Engineer: The target is a bacterial DUF4387 domain-containing protein.

Target sequence: MTTTTTTTTTTTDHRTIGDVAELVRSKNAGPFWVTLDVFCDDDASFALVAADGVVTESRIAAAYRVDADHVRIFRMPNIRVVKVSFPRRVSSGSALDHDVHAGQQHVPLQRIPLTPEVC

Starting minibinder: SEEEEEKMLEMMQEFMKEFLEFMKKEGGSSKEYQRKVRMAMVDVMDYGGGDPEPFSFDDFAFRLYKKLEPFFEKNPELAKAFKELFEKFKKKSQ

A model of the two together, with the target as the first chain:
Amino acid sequence: MTTTTTTTTTTTDHRTIGDVAELVRSKNAGPFWVTLDVFCDDDASFALVAADGVVTESRIAAAYRVDADHVRIFRMPNIRVVKVSFPRRVSSGSALDHDVHAGQQHVPLQRIPLTPEVC
Amino acid sequence: SEEEEEKMLEMMQEFMKEFLEFMKKEGGSSKEYQRKVRMAMVDVMDYGGGDPEPFSFDDFAFRLYKKLEPFFEKNPELAKAFKELFEKFKKKSQ
């Protein structure tokens, strides 16, 4: 057997942030900003969520239809949280965006795959 | 400066970590209770829309203390530990 602790493979992981996070929540930070937090119950779950390529500006921008240059991501290992912040959109957007308004604003973040983004 | 801001954030995170470790060592805190405290810590570290600019370590500690008052009313030992840890970190910053 080799090594293979290589049974850890990056390409077969179908889990999302919502599958491993302790809690995903959203808050409005004043009238102009959305803030999202991913709370992880242990260091292993945090390592999965905080890994390079998982929570990225481009994925957030696509999921929330905002400018990637305005997305801010903070990894706080000491409290096992990944925080995402971006400016609120000025208008409501398309009909597809209606689901993210009341009480479901955190859902697009939960759906982000743990498989790292391939550029 | 950005270097000063990053050092401040590291100090806040270390303070939060040490306080959470104290809570864990005291033996009575559940993961759920610790999560509520971690949520308060994150709430105080508001970025982008709250009060990001006038943040000093003293401001952070004051806001966190106010957020944790319901817990301190039920656990005076935690309030004492919080204040002692704050003084420890103030001395380190000098």

Analyst: Every structure and effect here is predicted, and none rests on measured binding.

Engineer: What happens with R35K, M41R and D43E in the binder?

Analyst: A large predicted loss, with no reliable pose. In the parent, helix 2 forms salt bridges from Arg35 to target Glu22 and from Asp43 to target Arg25 and Lys27. Both keep their charge, so altered reach may matter, or the new charge replacing Met41 beside target Ile79.

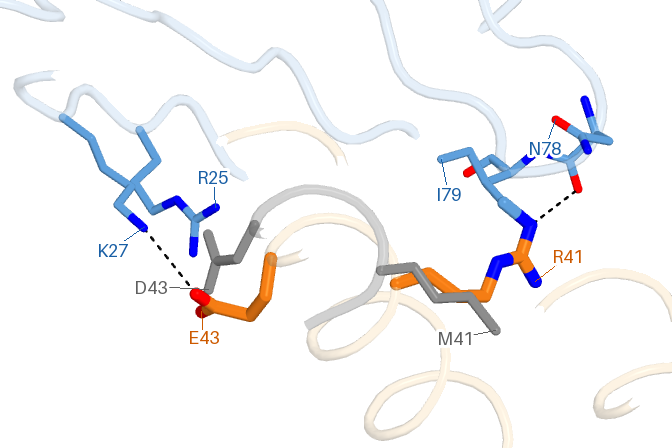
D43E and M41R near target Arg25, Lys27 and Ile79, with old side chains gray, new ones orange and target residues blue. Throughout, dashed lines are the polar contacts of just the one model drawn; the text follows the consensus of the predictions, so the two can differ.

Engineer: And D43F with D46N?

Analyst: The predicted effect is strongly negative, and the binder's placement becomes uncertain. Asp46 only grazed the target, so the likelier cause is phenylalanine removing Asp43's salt bridges.

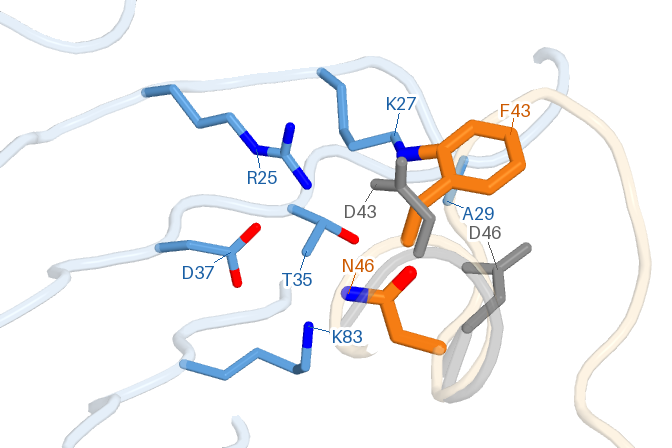
D43F and D46N near target Arg25, Lys27 and Lys83.

Engineer: What about R38A, V42P and D43E?

Analyst: Another large predicted loss, without a dependable pose. Binder Arg38 paired with target Glu22, packed against Phe39 and hydrogen-bonded to the target backbone at Cys40, Ile79 and Arg80. Alanine cannot do that, and proline may distort helix 2.

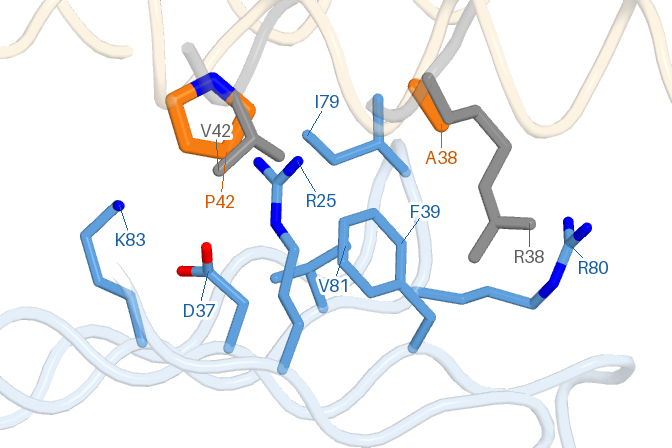
V42P and R38A, overlaid on the parent's pose, near target Phe39, Ile79 and Val81.

Engineer: Q13Y, R38V and G48F?

Analyst: Strongly negative in the prediction, with no trustworthy placement. Valine cannot supply Arg38's side-chain hydrogen bonds. The aromatics might also crowd the interface, where Gln13 lay against target Met76 and Asn78 and Gly48's backbone bonded to target Trp33.

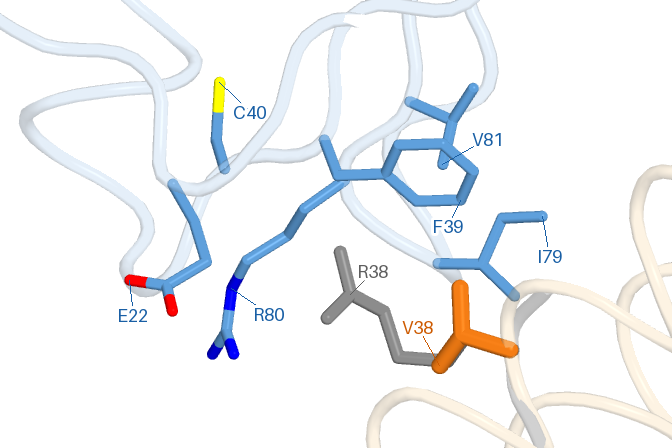
R38V near target Glu22, Phe39 and Cys40.

Engineer: How do R38E, D43Q and Y47V fare?

Analyst: They give a large predicted loss and no convincing pose. Tyr47 had no lasting contact. The other changes plausibly matter more, putting an acid near target Glu22 and removing one from target Arg25 and Lys27.

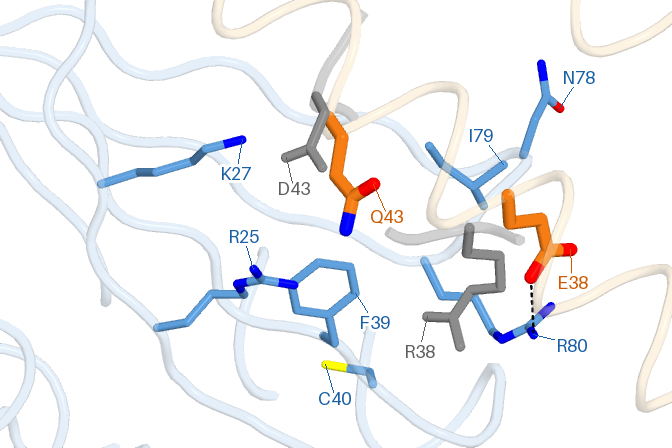
R38E and D43Q near target Arg25, Lys27 and Phe39.

Engineer: And E14D with V42I?

Analyst: The predicted effect is negative, so the starting design remains the parent. Asp14, in helix 1, gains a hydrogen bond to target Asn78. Ile42 keeps valine's contacts with target Phe39 and Val81 and adds Met76 and Ile79. These added contacts do not explain the loss.

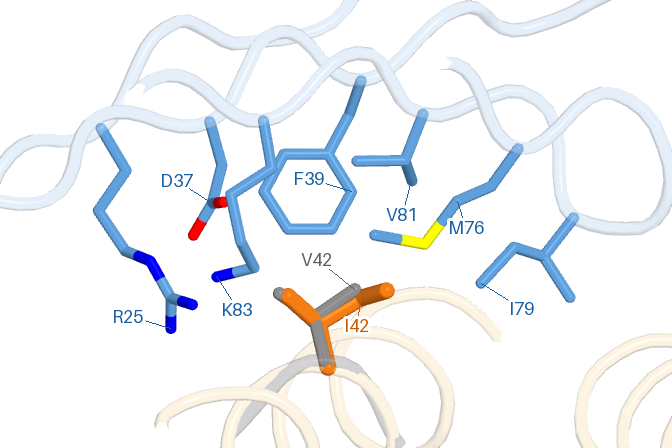
V42I near target Phe39, Met76, Ile79 and Val81.

Engineer: What do Q34I, R35L and G50M do?

Analyst: They bring a predicted gain, and this variant becomes the parent. Leu35 gives up the salt bridge but packs against target Glu22 and Phe39. Met50, in a loop, reaches target Trp33, which glycine did not. Position 34 stays out of steady contact. Nonpolar packing may be responsible, though no change is isolated.

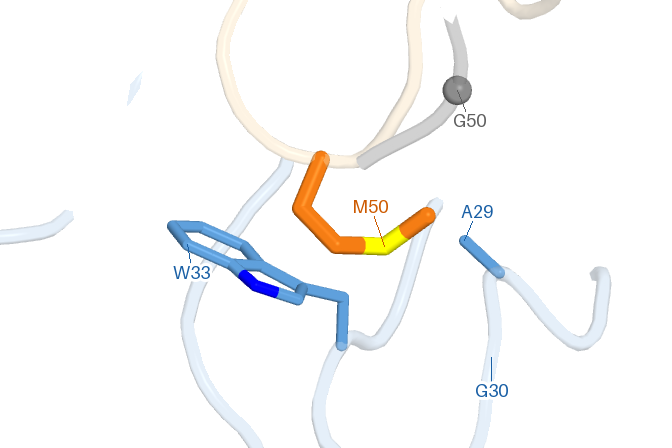
G50M near target Trp33, with the old binder overlaid on the new pose.

Engineer: M41L and D43A on that parent?

Analyst: A large predicted loss. Ala43 merely brushes target Lys27, and Leu41 loses a faint contact with target Ile79. Backbone hydrogen bonds to target Asn78 and Arg25 also disappear. Losing Asp43's salt bridges is the likeliest cause.

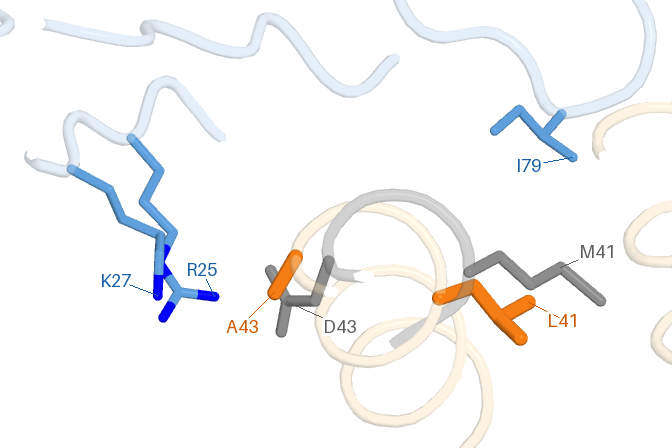
D43A and M41L near target Arg25, Lys27 and Ile79.

Engineer: What about K17M, D43L and P52G?

Analyst: The prediction is strongly negative. Met17 rests on target Asn78 as lysine did, while Gly52 loses proline's contact with target Phe74. Leu43 packs against target Lys27, but that probably cannot replace charge pairing.

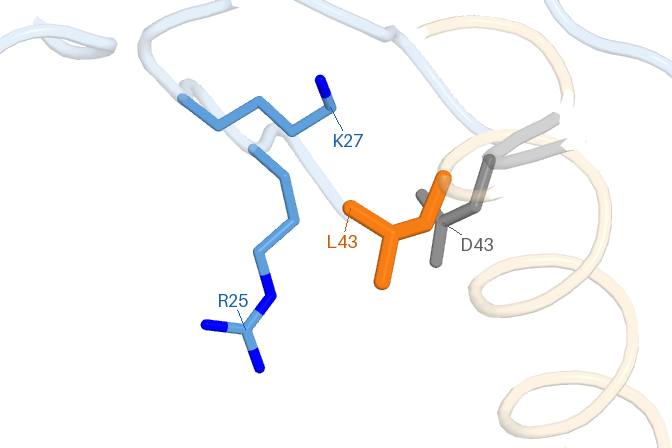
D43L near target Arg25 and Lys27.

Engineer: And R38K alone?

Analyst: The predicted effect is positive, and Lys38 is carried forward. It drops the salt bridge to target Glu22 and the bond to target Arg80's backbone. It keeps the Phe39 contact and the bonds to the Cys40 and Ile79 backbone, and adds packing on Ile79. Its smaller charged tip may fit those carbonyls better.

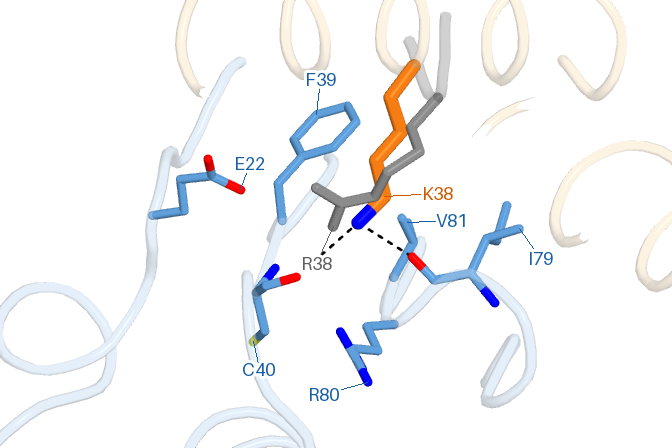
R38K near target Glu22, Phe39, Cys40 and Ile79.

Engineer: K31I with L35A?

Analyst: That is a large predicted loss. Lys31 had only fleeting contacts, and Ile31 has no steady ones. Ala35 loses leucine's packing against target Glu22, Leu23 and Phe39, and binder Lys38 loses its bond to target Cys40. Alanine is probably too short to cover this patch.

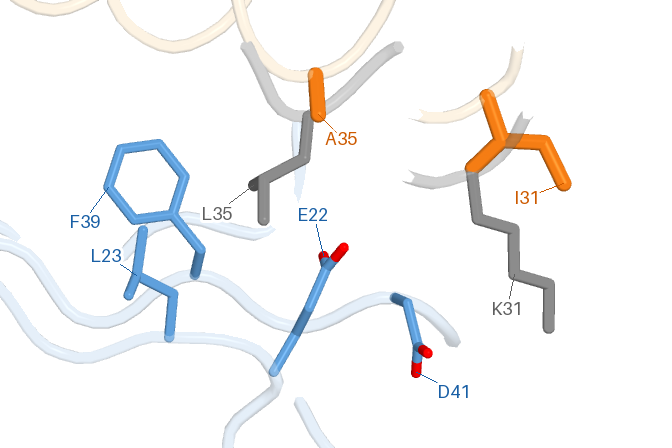
L35A and K31I near target Glu22, Leu23, Phe39 and Asp41.

Engineer: What does M39K do?

Analyst: The predicted effect is neutral, so the parent stays. Like methionine, lysine packs against target Leu23, Arg25 and Phe39 and keeps a backbone hydrogen bond to Arg25. Its long hydrocarbon stem seems an adequate substitute.

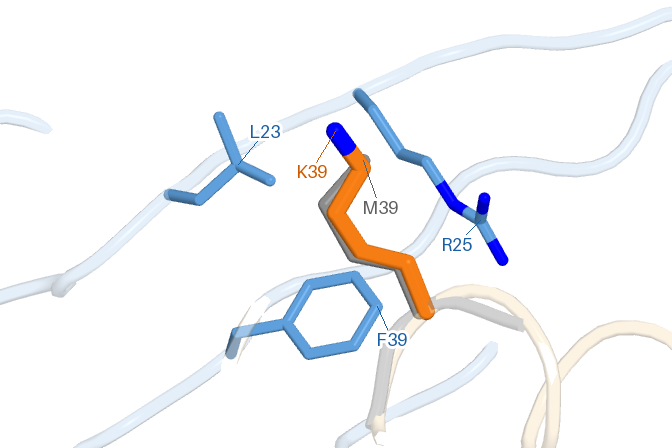
M39K near target Leu23, Arg25 and Phe39.

Engineer: And E14Q?

Analyst: No real predicted difference, and it is not kept. Glutamine hydrogen-bonds to target Asn78, which glutamate hardly reached, but this bond apparently adds little.

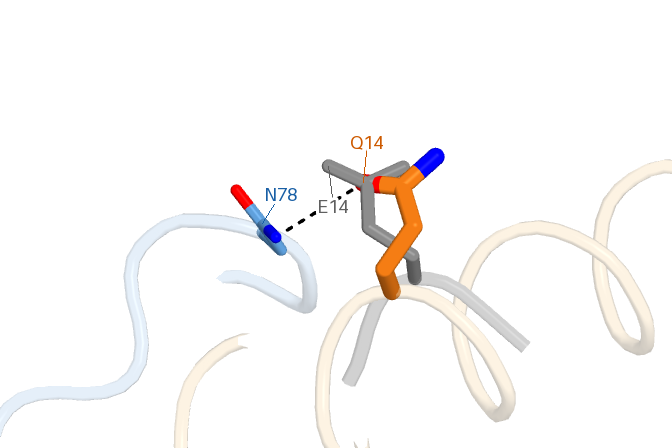
E14Q beside target Asn78.

Engineer: How about D46H?

Analyst: The prediction is essentially unchanged, as is the parent. Here Asp46 forms salt bridges with target Lys27 and Lys83, whereas histidine only skims target Lys83 and Ser85. Those bridges seem dispensable, perhaps because binder Asp43 still engages Lys27.

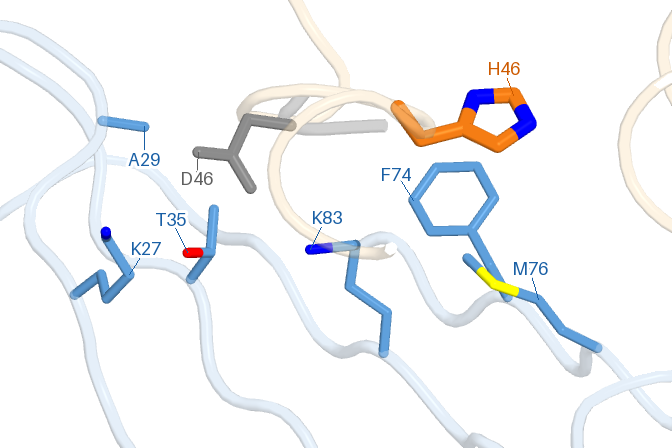
D46H near target Lys27 and Lys83.

Engineer: Q13H, K38F and V42L?

Analyst: Together they cause a large predicted loss. Phe38 packs against target Phe39, Ile79 and Val81 but cannot make lysine's hydrogen bonds. His13 loses target Asn78, and Leu42 moves from target Phe39 to Asp37 and Val81. Any of these could contribute.

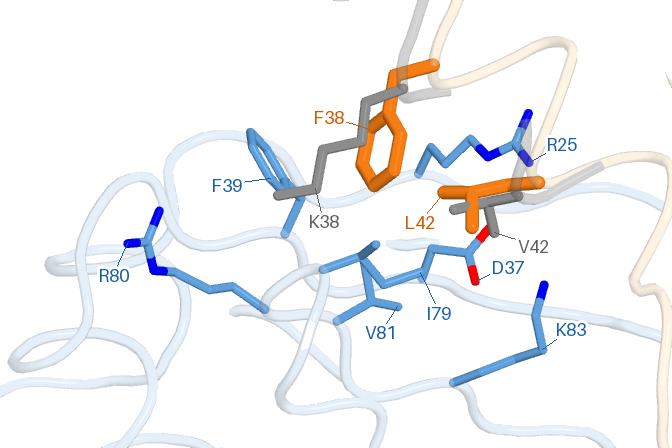
K38F and V42L near target Asp37, Phe39, Ile79 and Val81.

Engineer: What about L35M?

Analyst: Neither a predicted gain nor a loss, so leucine stays. Methionine covers the same target residues, Glu22, Leu23 and Phe39, suggesting that either sizeable nonpolar side chain serves.

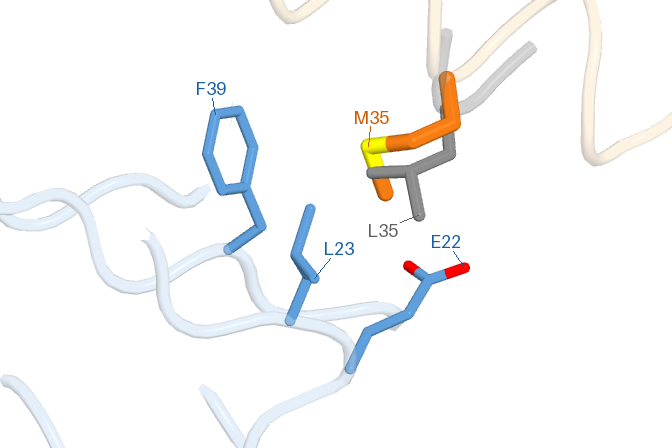
L35M near target Glu22, Leu23 and Phe39.

Engineer: And Q13L with K92L?

Analyst: A predicted gain, making this variant the parent. Leu13 keeps glutamine's contacts with target Met76 and Asn78 and adds Ile79, a largely nonpolar patch suited to leucine. Position 92, in helix 4, has no steady contact either way, so Q13L is the likelier contributor, though it is not tested alone.

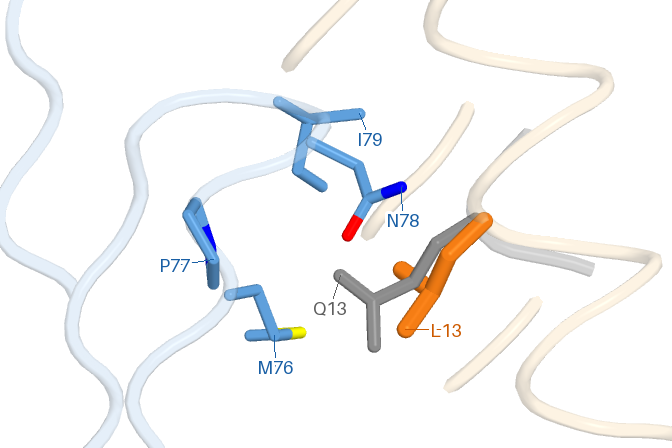
Q13L near target Met76, Asn78 and Ile79.

Engineer: E14L, K31L and D43N?

Analyst: The predicted effect is strongly negative. Leu14 loses this parent's hydrogen bond to target Asn78, and Leu31 its salt bridge to target Asp41. Asn43 offers target Arg25 and Lys27 hydrogen bonds in place of salt bridges. The binder shifts, and helix 1 loses packing on target Met76, Asn78 and Ile79. Weaker polar anchoring may explain the movement.

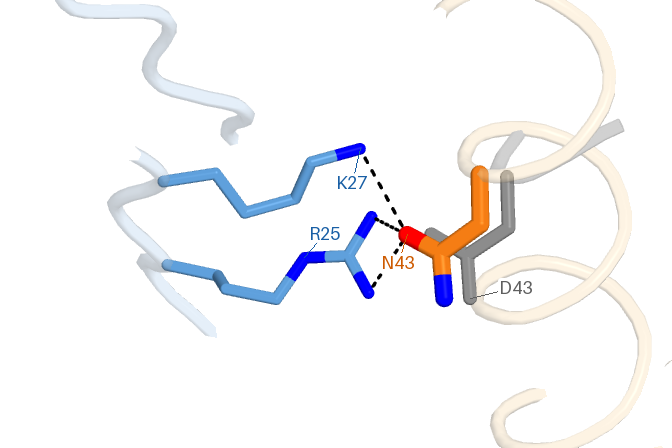
D43N near target Arg25 and Lys27.

Engineer: Which design comes out best overall?

Analyst: The one carrying Q13L, Q34I, R35L, R38K, G50M and K92L. It shows a large predicted gain over the start, with a confidently modelled interface.

Final sequence: SEEEEEKMLEMMLEFMKEFLEFMKKEGGSSKEYILKVKMAMVDVMDYGGMDPEPFSFDDFAFRLYKKLEPFFEKNPELAKAFKELFEKFKKLSQ

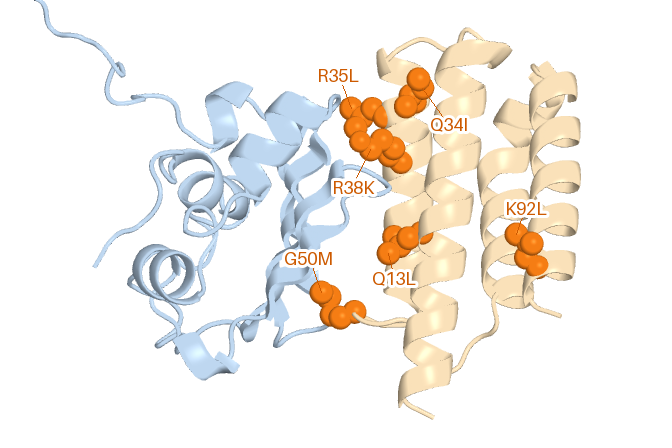
The final complex, with the target pale blue, the binder pale orange and the side chains that differ from the start as orange spheres.

Engineer: What does this target want from a binder?

Analyst: The predictions favor aspartate at binder position 43, facing target Arg25 and Lys27. Every variant replacing it, even with glutamate, shows a large predicted loss, although each carries other changes too. At 38 they favor lysine, bonding to the target backbone at Cys40 and Ile79.

Around target Phe39, they favor leucine or methionine at binder position 35, a long side chain at 39 and valine at 42. Leucine at 13 appears to suit the target's Met76 and Ile79 patch. Binder positions 14 and 46 tolerate glutamine and histidine respectively.

The predictions argue against removing the charge at 38 or 43, shrinking 35 to alanine or enlarging 42, though these cautions all come from combined changes.